The target was the archaeal large ribosomal subunit protein eL30.

Target sequence: MDFEKAIEDAVQTGEVKIGSNETIETLENETAELVITANNCPIEIDQQITQLAIEKEIKVIELNTSNYELGALCGRPHSVAALSIVDPGKSRILGVQEITGEINE

Starting nanobody, numbered sequentially along the chain: EVQLVESGGGLVKPGGSLRLSCAASGFTLGDYSSFWFRQAPGKEREFVSAIRPGGPLHYADSVKGRFTISRDNAKNSLYLQMNSLRAEDTAVYYCVTRIIYRGAGFVYWGQGTLVTVSS

The predicted pose of the binder on its target:
Amino acid sequence: MDFEKAIEDAVQTGEVKIGSNETIETLENETAELVITANNCPIEIDQQITQLAIEKEIKVIELNTSNYELGALCGRPHSVAALSIVDPGKSRILGVQEITGEINE
Amino acid sequence: EVQLVESGGGLVKPGGSLRLSCAASGFTLGDYSSFWFRQAPGKEREFVSAIRPGGPLHYADSVKGRFTISRDNAKNSLYLQMNSLRAEDTAVYYCVTRIIYRGAGFVYWGQGTLVTVSS
């Protein structure tokens, strides 16, 4: 799957909370289906996301992209350290682990 | 499959030292960010230390200068060297890794190892 395209599709057709504070809120209230972090997400944010993800059993994907590049994928003029998929819309982003697992086995 | 196993916990006097180990199997540990978290009885889990791919290291303020995180890629293992231990370091310590396995972004953690710091 082209993960960058899947993120763009979710932003355009679904409900995506963009930003660290917004992402943490969706973990706390359990509306997040998937969280995505940049490879340079500040540790203060990254550790909170990790702690909440374990507690709430929500999946987190760390991309090999910078917060600057992730911001560009979201159509934003600023860095984005983290985002949360609340509703994928027409994106196939939530199906990645199921599709990949079945194909490889 | 994917597994993380912590070891090295035990009883130690204040001012003492312990080294925790976390053996990983089913994935290459060095490709992902890895964390140590701890949880004292009746308290929430808290961040202790992290190591990123490429080696950037991070520590909670409460352990900085006393604890050292490291990774041995040949043994696929994560370590936490704990020096100058204090009573407040008493907790179950967890090894945590966020990995992408066949396109799935899982947060993996082990069963924990108990560290007790007592006079």
């Amino acid at each position: 799957m082209d993960f960058e395209k899947a993120i763009e599709d979710a932003v355009q057709t679904g409900e995506v909370k963009i930003g660290s504070n917004e992402t943490i809120e969706t973990l706390e209230n359990e509306t997040a289906e998937l969280v995505i972090t940049a490879n340079n997400c500040p540790i203060e944010i990254d550790q909170q996301i990790t702690q909440l993800a374990i507690e709430k059993e929500i999946k987190v994907i760390e991309l090999n992209t910078s917060n600057y590049e992730l911001g560009a994928l979201c159509g934003r003029p600023h860095s984005v350290a983290a985002l949360s998929i609340v509703d994928p819309g027409k994106s196939r982003i939530l199906g990645v682990q199921e599709i990949t697992g079945e194909i490889n086995e | 499959e994917v597994q993380l196993v912590e070891s090295g916990g035990g009883l130690v006097k204040p001012g003492g030292s312990l080294r925790l180990s976390c053996a990983a199997s089913g994935f290459t540990l060095g490709d992902y960010s890895s964390f140590w978290f701890r949880q004292a009885p009746g308290k929430e889990r808290e961040f202790v230390s992290a190591i990123r791919p490429g080696g950037p290291l991070h520590y909670a303020d409460s352990v900085k200068g006393r604890f050292t995180i490291s990774r041995d890629n040949a043994k696929n293992s994560l370590y936490l060297q704990m020096n100058s231990l204090r009573a407040e370091d008493t907790a179950v310590y967890y090894c945590v890794t966020r990995i992408i396995y066949r396109g799935a972004g899982f947060v993996y953690w082990g069963q924990g190892t108990l560290v007790t710091v007592s006079s």

All structures and all effects of edits were computed predictions, and none was measured.

## Variant 1: S33G

S33G, in CDR1, scored below the starting design, which remained the parent. The serine had donated a hydrogen bond to target E62, and with glycine the binder could not be placed reliably. Loss of the hydroxyl or a looser loop may have been responsible.

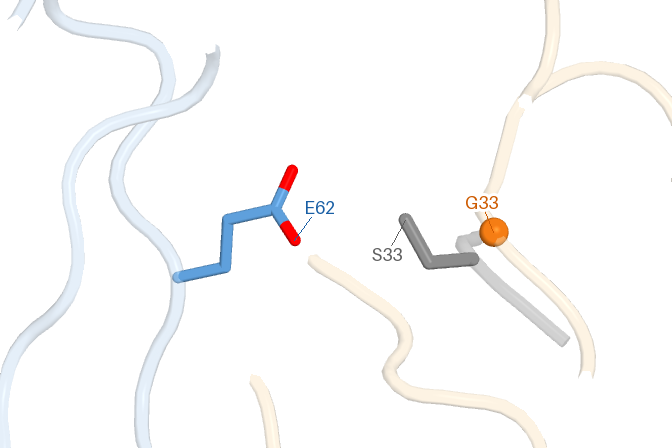
S33G beside target E62, with the old side chain in gray, the new one in orange and target residues in blue. Each close-up shows one of several predicted models, with close polar atoms joined by dashes; the text follows the consensus of the predictions, so the two can differ.

## Variant 2: D31T+A104L

Predicted affinity was far higher with D31T+A104L, which became the parent. Position 31 in CDR1 had no consistent target partner before or after. In CDR3, leucine grazed target L94 where alanine had made no stable contact, and binder I100 gained contact with target F3. Extra hydrophobic contact may have helped, but these small changes hardly explained so large a gain, and neither edit was tested alone.

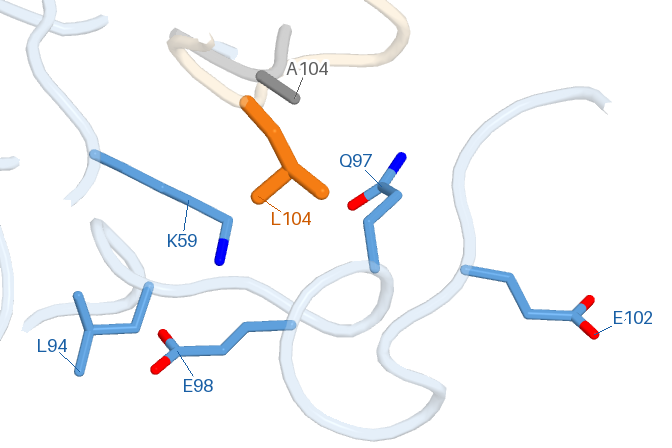
A104L with target K59, L94, Q97, E98 and E102.

## Variant 3: R102W

The CDR3 edit R102W was predicted to be very harmful and was dropped. Arginine had only brushed target Q97, whereas tryptophan lay against target M1. Elsewhere, binder F35 gained contact with target Q47, but binder R98 lost its hydrogen bond to target T50. The bulky ring may have found its new partner at the expense of a more central interaction.

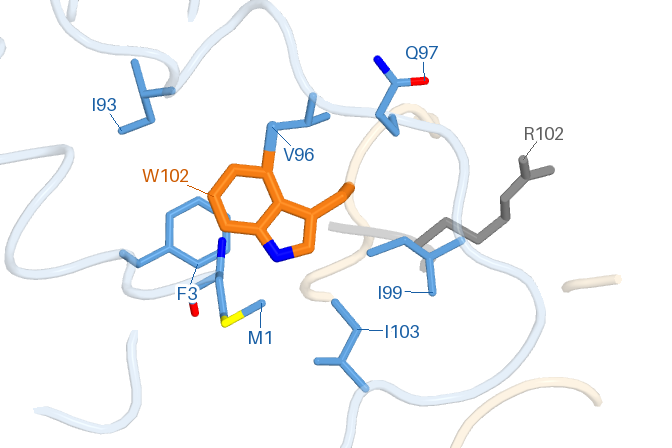
R102W among target residues including M1, F3 and Q97.

## Variant 4: S33R+L104M

S33R+L104M scored far below the parent. Binder S33 had hydrogen-bonded to target E62 and binder L104 had just reached target L94, but the variant gave no dependable complex. Although arginine can pair with glutamate, it may have been too long for this spot; its effect could not be separated from the methionine's.

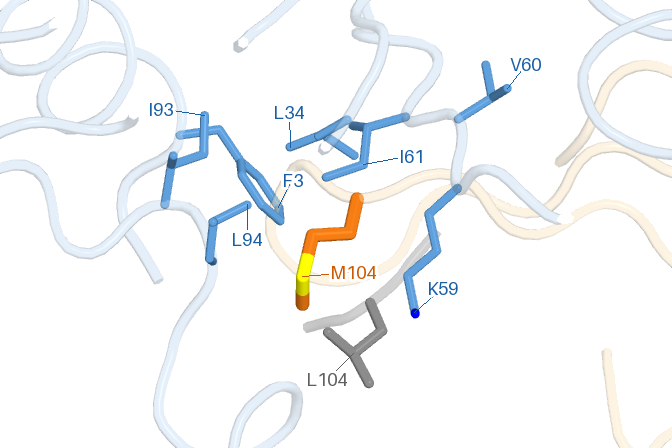
L104M overlaid on the parent's pose, near target F3, I61 and L94.

## Variant 5: F35L+G105L

The predicted effect of F35L+G105L was strongly negative. In the parent, the CDR1 ring of F35 rested on target T50, and G105 in CDR3 shared a backbone hydrogen bond with target V60. The variant's placement was uncertain, leaving both the lost ring and crowding around that bond as possible causes.

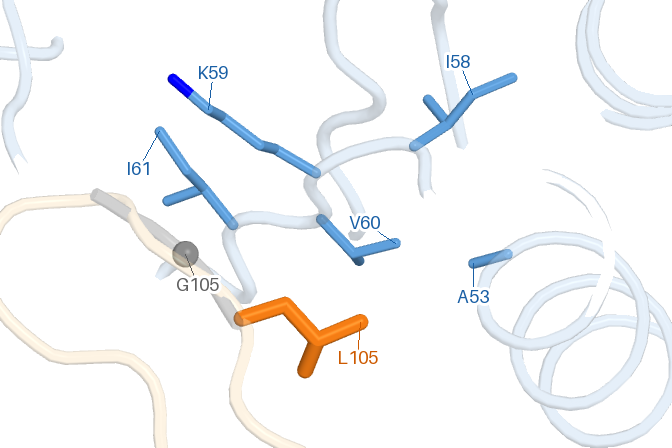
G105L with target A53, I58, K59, V60 and I61.

## Variant 6: V107T

V107T, in CDR3, raised predicted affinity and was carried forward. Valine had made nonpolar contacts with target I54 and V60. Threonine, similar in shape but bearing a hydroxyl, stayed against V60 and hydrogen-bonded to its backbone through both main chain and side chain. Satisfying these exposed backbone groups plausibly accounted for the gain.

The pose also shifted. Binder Y32 and the S33 backbone engaged target E62, and binder V2 reached target I103, while binder R98, I100 and F106 lost contact with target V60, F3 and K59, respectively.

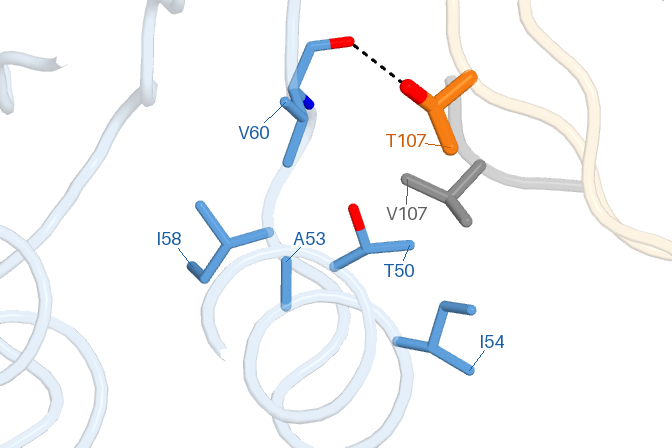
V107T with target T50, A53, I54, I58 and V60.

## Variant 7: H58Y

H58Y, in CDR2, was predicted to be harmless but no improvement, so histidine stayed. Both rings leaned on target I43, suggesting that either could cover this hydrophobic side chain. Contacts from binder F47 to target I43 and from binder Y108 to target I103 disappeared without evident cost.

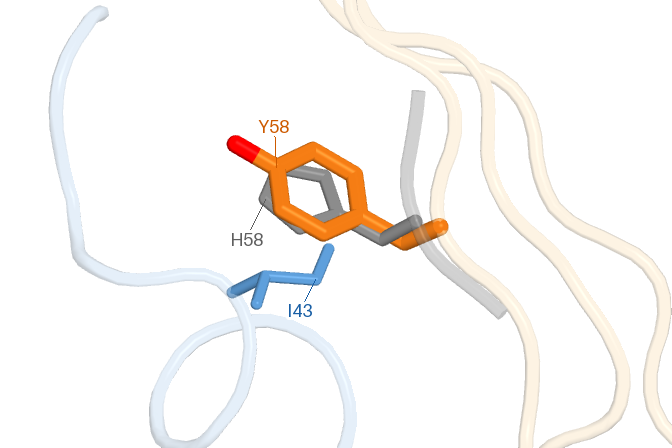
H58Y beside target I43.

## Variant 8: Y32K+G105D

With Y32K+G105D, predicted affinity was much lower. In CDR1, tyrosine's contacts with target E62 and L63 gave way to lysine hydrogen bonds with target N64 and the E62 backbone. Binder G105, by now paired backbone to backbone with target E62, became an aspartate that lost this bond and only skimmed target I61 and E62. Binder Y101 and L104 also lost contacts. Repulsion between the acidic side chains was a plausible cause, though the lysine may have contributed.

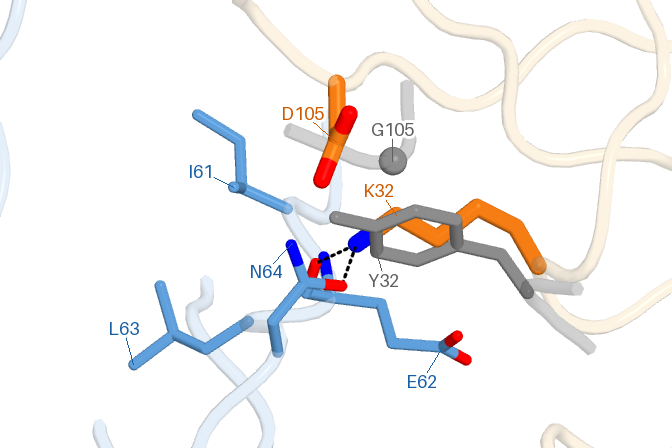
Y32K+G105D with target I61, E62, L63 and N64.

## Variant 9: R52I+T107Y

R52I+T107Y had a large negative predicted effect, and no trustworthy pose emerged. In CDR2, R52 had formed a salt bridge with target D46 and a hydrogen bond to the backbone of target C41, neither of which an isoleucine side chain can make. Tyrosine was also probably too large to reproduce the bonds from binder T107 to target V60. Either change might have sufficed.

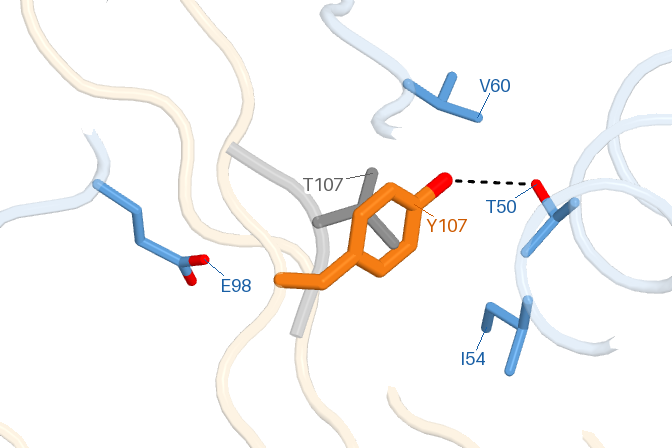
T107Y with target T50, I54, V60 and E98.

## Variant 10: G55R+G105Y

G55R+G105Y scored above the parent and replaced it. In CDR2, where glycine had lacked a stable partner, R55 hydrogen-bonded to the backbone of target N39 and lay along target N40. Binder Y105 kept the backbone bond to target E62 and added side-chain contact with target E62 and N64. Binder Y32 and S33 gave up interactions with E62, and framework E44 came close to the like-charged target E55. The added contacts apparently outweighed these costs, although this pair alone could not show which edit mattered.

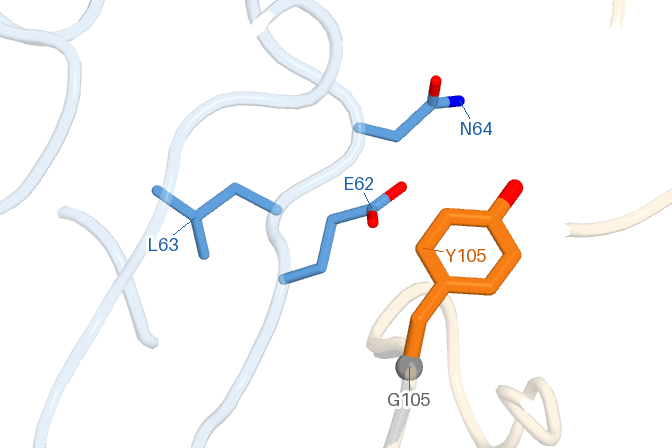
G105Y with target E62, L63 and N64.

## Variant 11: Y105A

Y105A sharply lowered predicted affinity. Alanine retained the backbone bond and some contact with target E62 but did not reach target N64. Binder Y32 picked up both residues, while framework F37, R45 and F47 lost contacts with target Q47, I54 and I43, respectively. The tyrosine side chain therefore seemed to support this pose in a way the backbone bond alone could not.

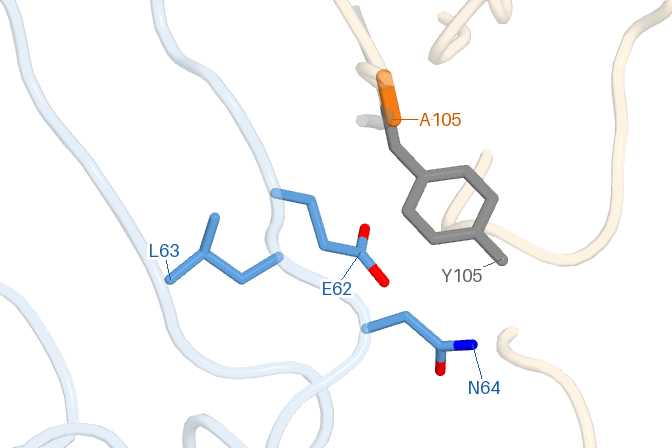
Y105A with target E62, L63 and N64.

## Variant 12: Y101N+F106Y

The CDR3 pair Y101N+F106Y was predicted to be highly harmful. Binder Y101 had covered target I99 and I103, and binder F106 had nestled among target I61, V96 and T100. The variant could not be positioned with confidence. Both edits added polarity against a largely hydrophobic patch, which may explain the loss without singling out either.

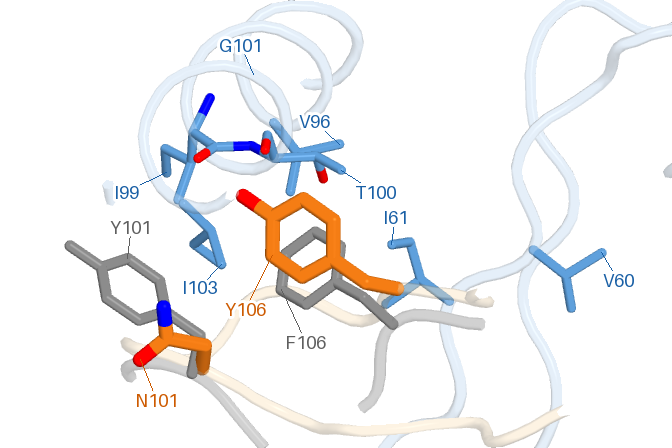
Y101N+F106Y overlaid on the parent's pose, near target I61, V96, I99, T100 and I103.

## Variant 13: R55Y+L104I

R55Y+L104I came in far below the parent. Tyrosine lost arginine's hydrogen bond and made only glancing contact with target N39 and N40. Isoleucine stayed on target F3 but exchanged target I61 for L63, and framework F37 and F47 lost contacts with target Q47 and I43. Branching closer to the backbone may have altered how CDR3 sat, but that edit was not isolated.

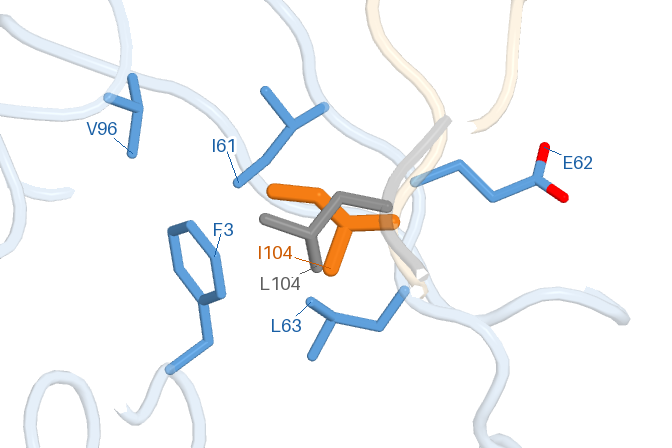
L104I with target F3, I61, E62, L63 and V96.

## Variant 14: H58M+Y105R

Predicted affinity fell steeply with H58M+Y105R. The edits removed one ring from target I43 and another from target E62 and N64, and no reliable arrangement of the complex was found. A possible charge pair with E62 apparently did not compensate for replacing both flat side chains with flexible ones.

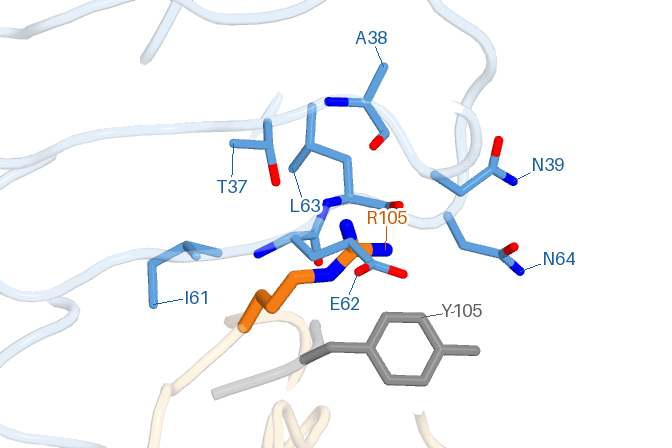
Y105R overlaid on the parent's pose, near target E62, L63 and N64.

## Variant 15: R55Q

R55Q scored about level with the parent, which was retained. Glutamine made no lasting target contact, so arginine's interactions with target N39 and N40 appeared dispensable. This pointed to G105Y as the likelier source of the gain in variant 10.

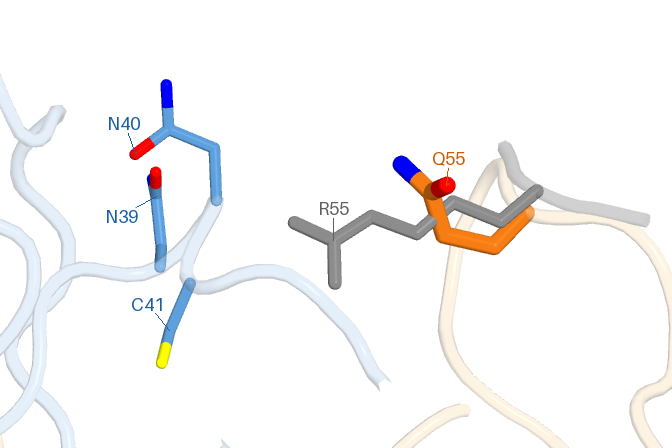
R55Q with target N39, N40 and C41.

## Variant 16: S33Y+Y101F

For S33Y+Y101F, the predicted effect was severely negative. Binder S33 had been in marginal contact with target E62, and binder Y101 had rested on target I99 and I103. The variant's pose was too uncertain to show what changed. Crowding at position 33 was plausible, but a role for the lost Y101 hydroxyl could not be excluded.

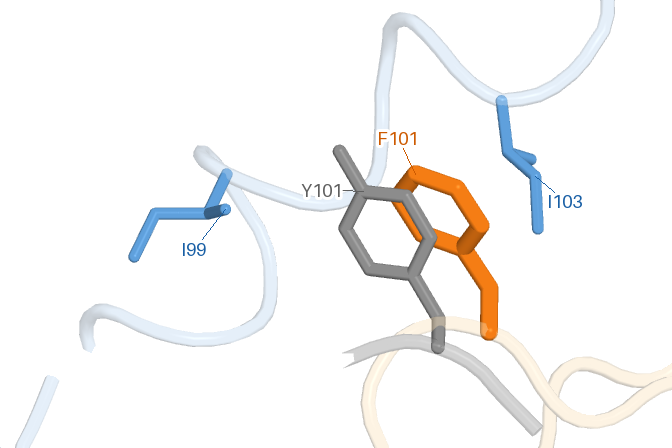
Y101F with target I99 and I103.

## Variant 17: Y105I

Y105I gave a far lower predicted affinity than the parent. Like alanine, isoleucine preserved the backbone bond and contact with target E62 but missed target N64, and framework F37 and F47 again lost contacts. Hydrophobic bulk thus seemed a poor substitute for tyrosine's shape and reach.

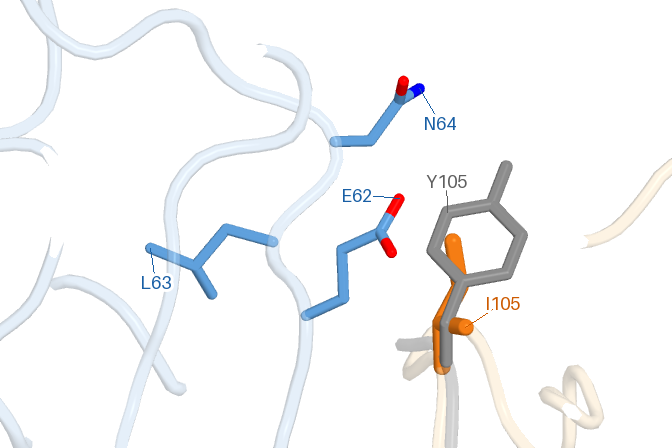
Y105I with target E62, L63 and N64.

## What the predictions favored

The best design was variant 10, which carried D31T+G55R+A104L+G105Y+V107T and scored far above the start.

Final sequence: EVQLVESGGGLVKPGGSLRLSCAASGFTLGTYSSFWFRQAPGKEREFVSAIRPGRPLHYADSVKGRFTISRDNAKNSLYLQMNSLRAEDTAVYYCVTRIIYRGLYFTYWGQGTLVTVSS

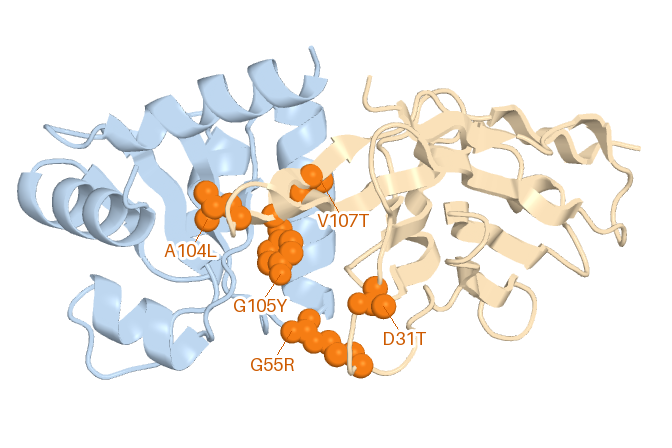
The final complex, with the target in pale blue, the binder in pale orange and side chains that differ from the start as orange spheres.

The predictions favored a CDR3 that paired with the backbone of the target's V60–E62 strand and covered the surface beside it. Tyrosine was preferred at binder position 105, spanning target E62 and N64. Binder Y101, L104 and F106 supplied large aromatic or aliphatic side chains for target F3, I61, V96, I99 and I103. Threonine at 107 helped when introduced, though its bonds were not among the final contacts.

Two binder arginines met the target's acids, R52 pairing with D46 and R98 with D46 and E62. The rings of binder F37, F47, H58 and W109 covered the target helix from I43 to I54. Binder position 58 also accepted tyrosine, and position 55 accepted glutamine.

The predictions argued against alanine or isoleucine at binder position 105, tryptophan at 102 and, in the starting design, glycine at 33. With less certainty, because the edits came in pairs, they also disfavored bulk at 33, charge at 105, removal of R52 and more polar side chains at 101 and 106.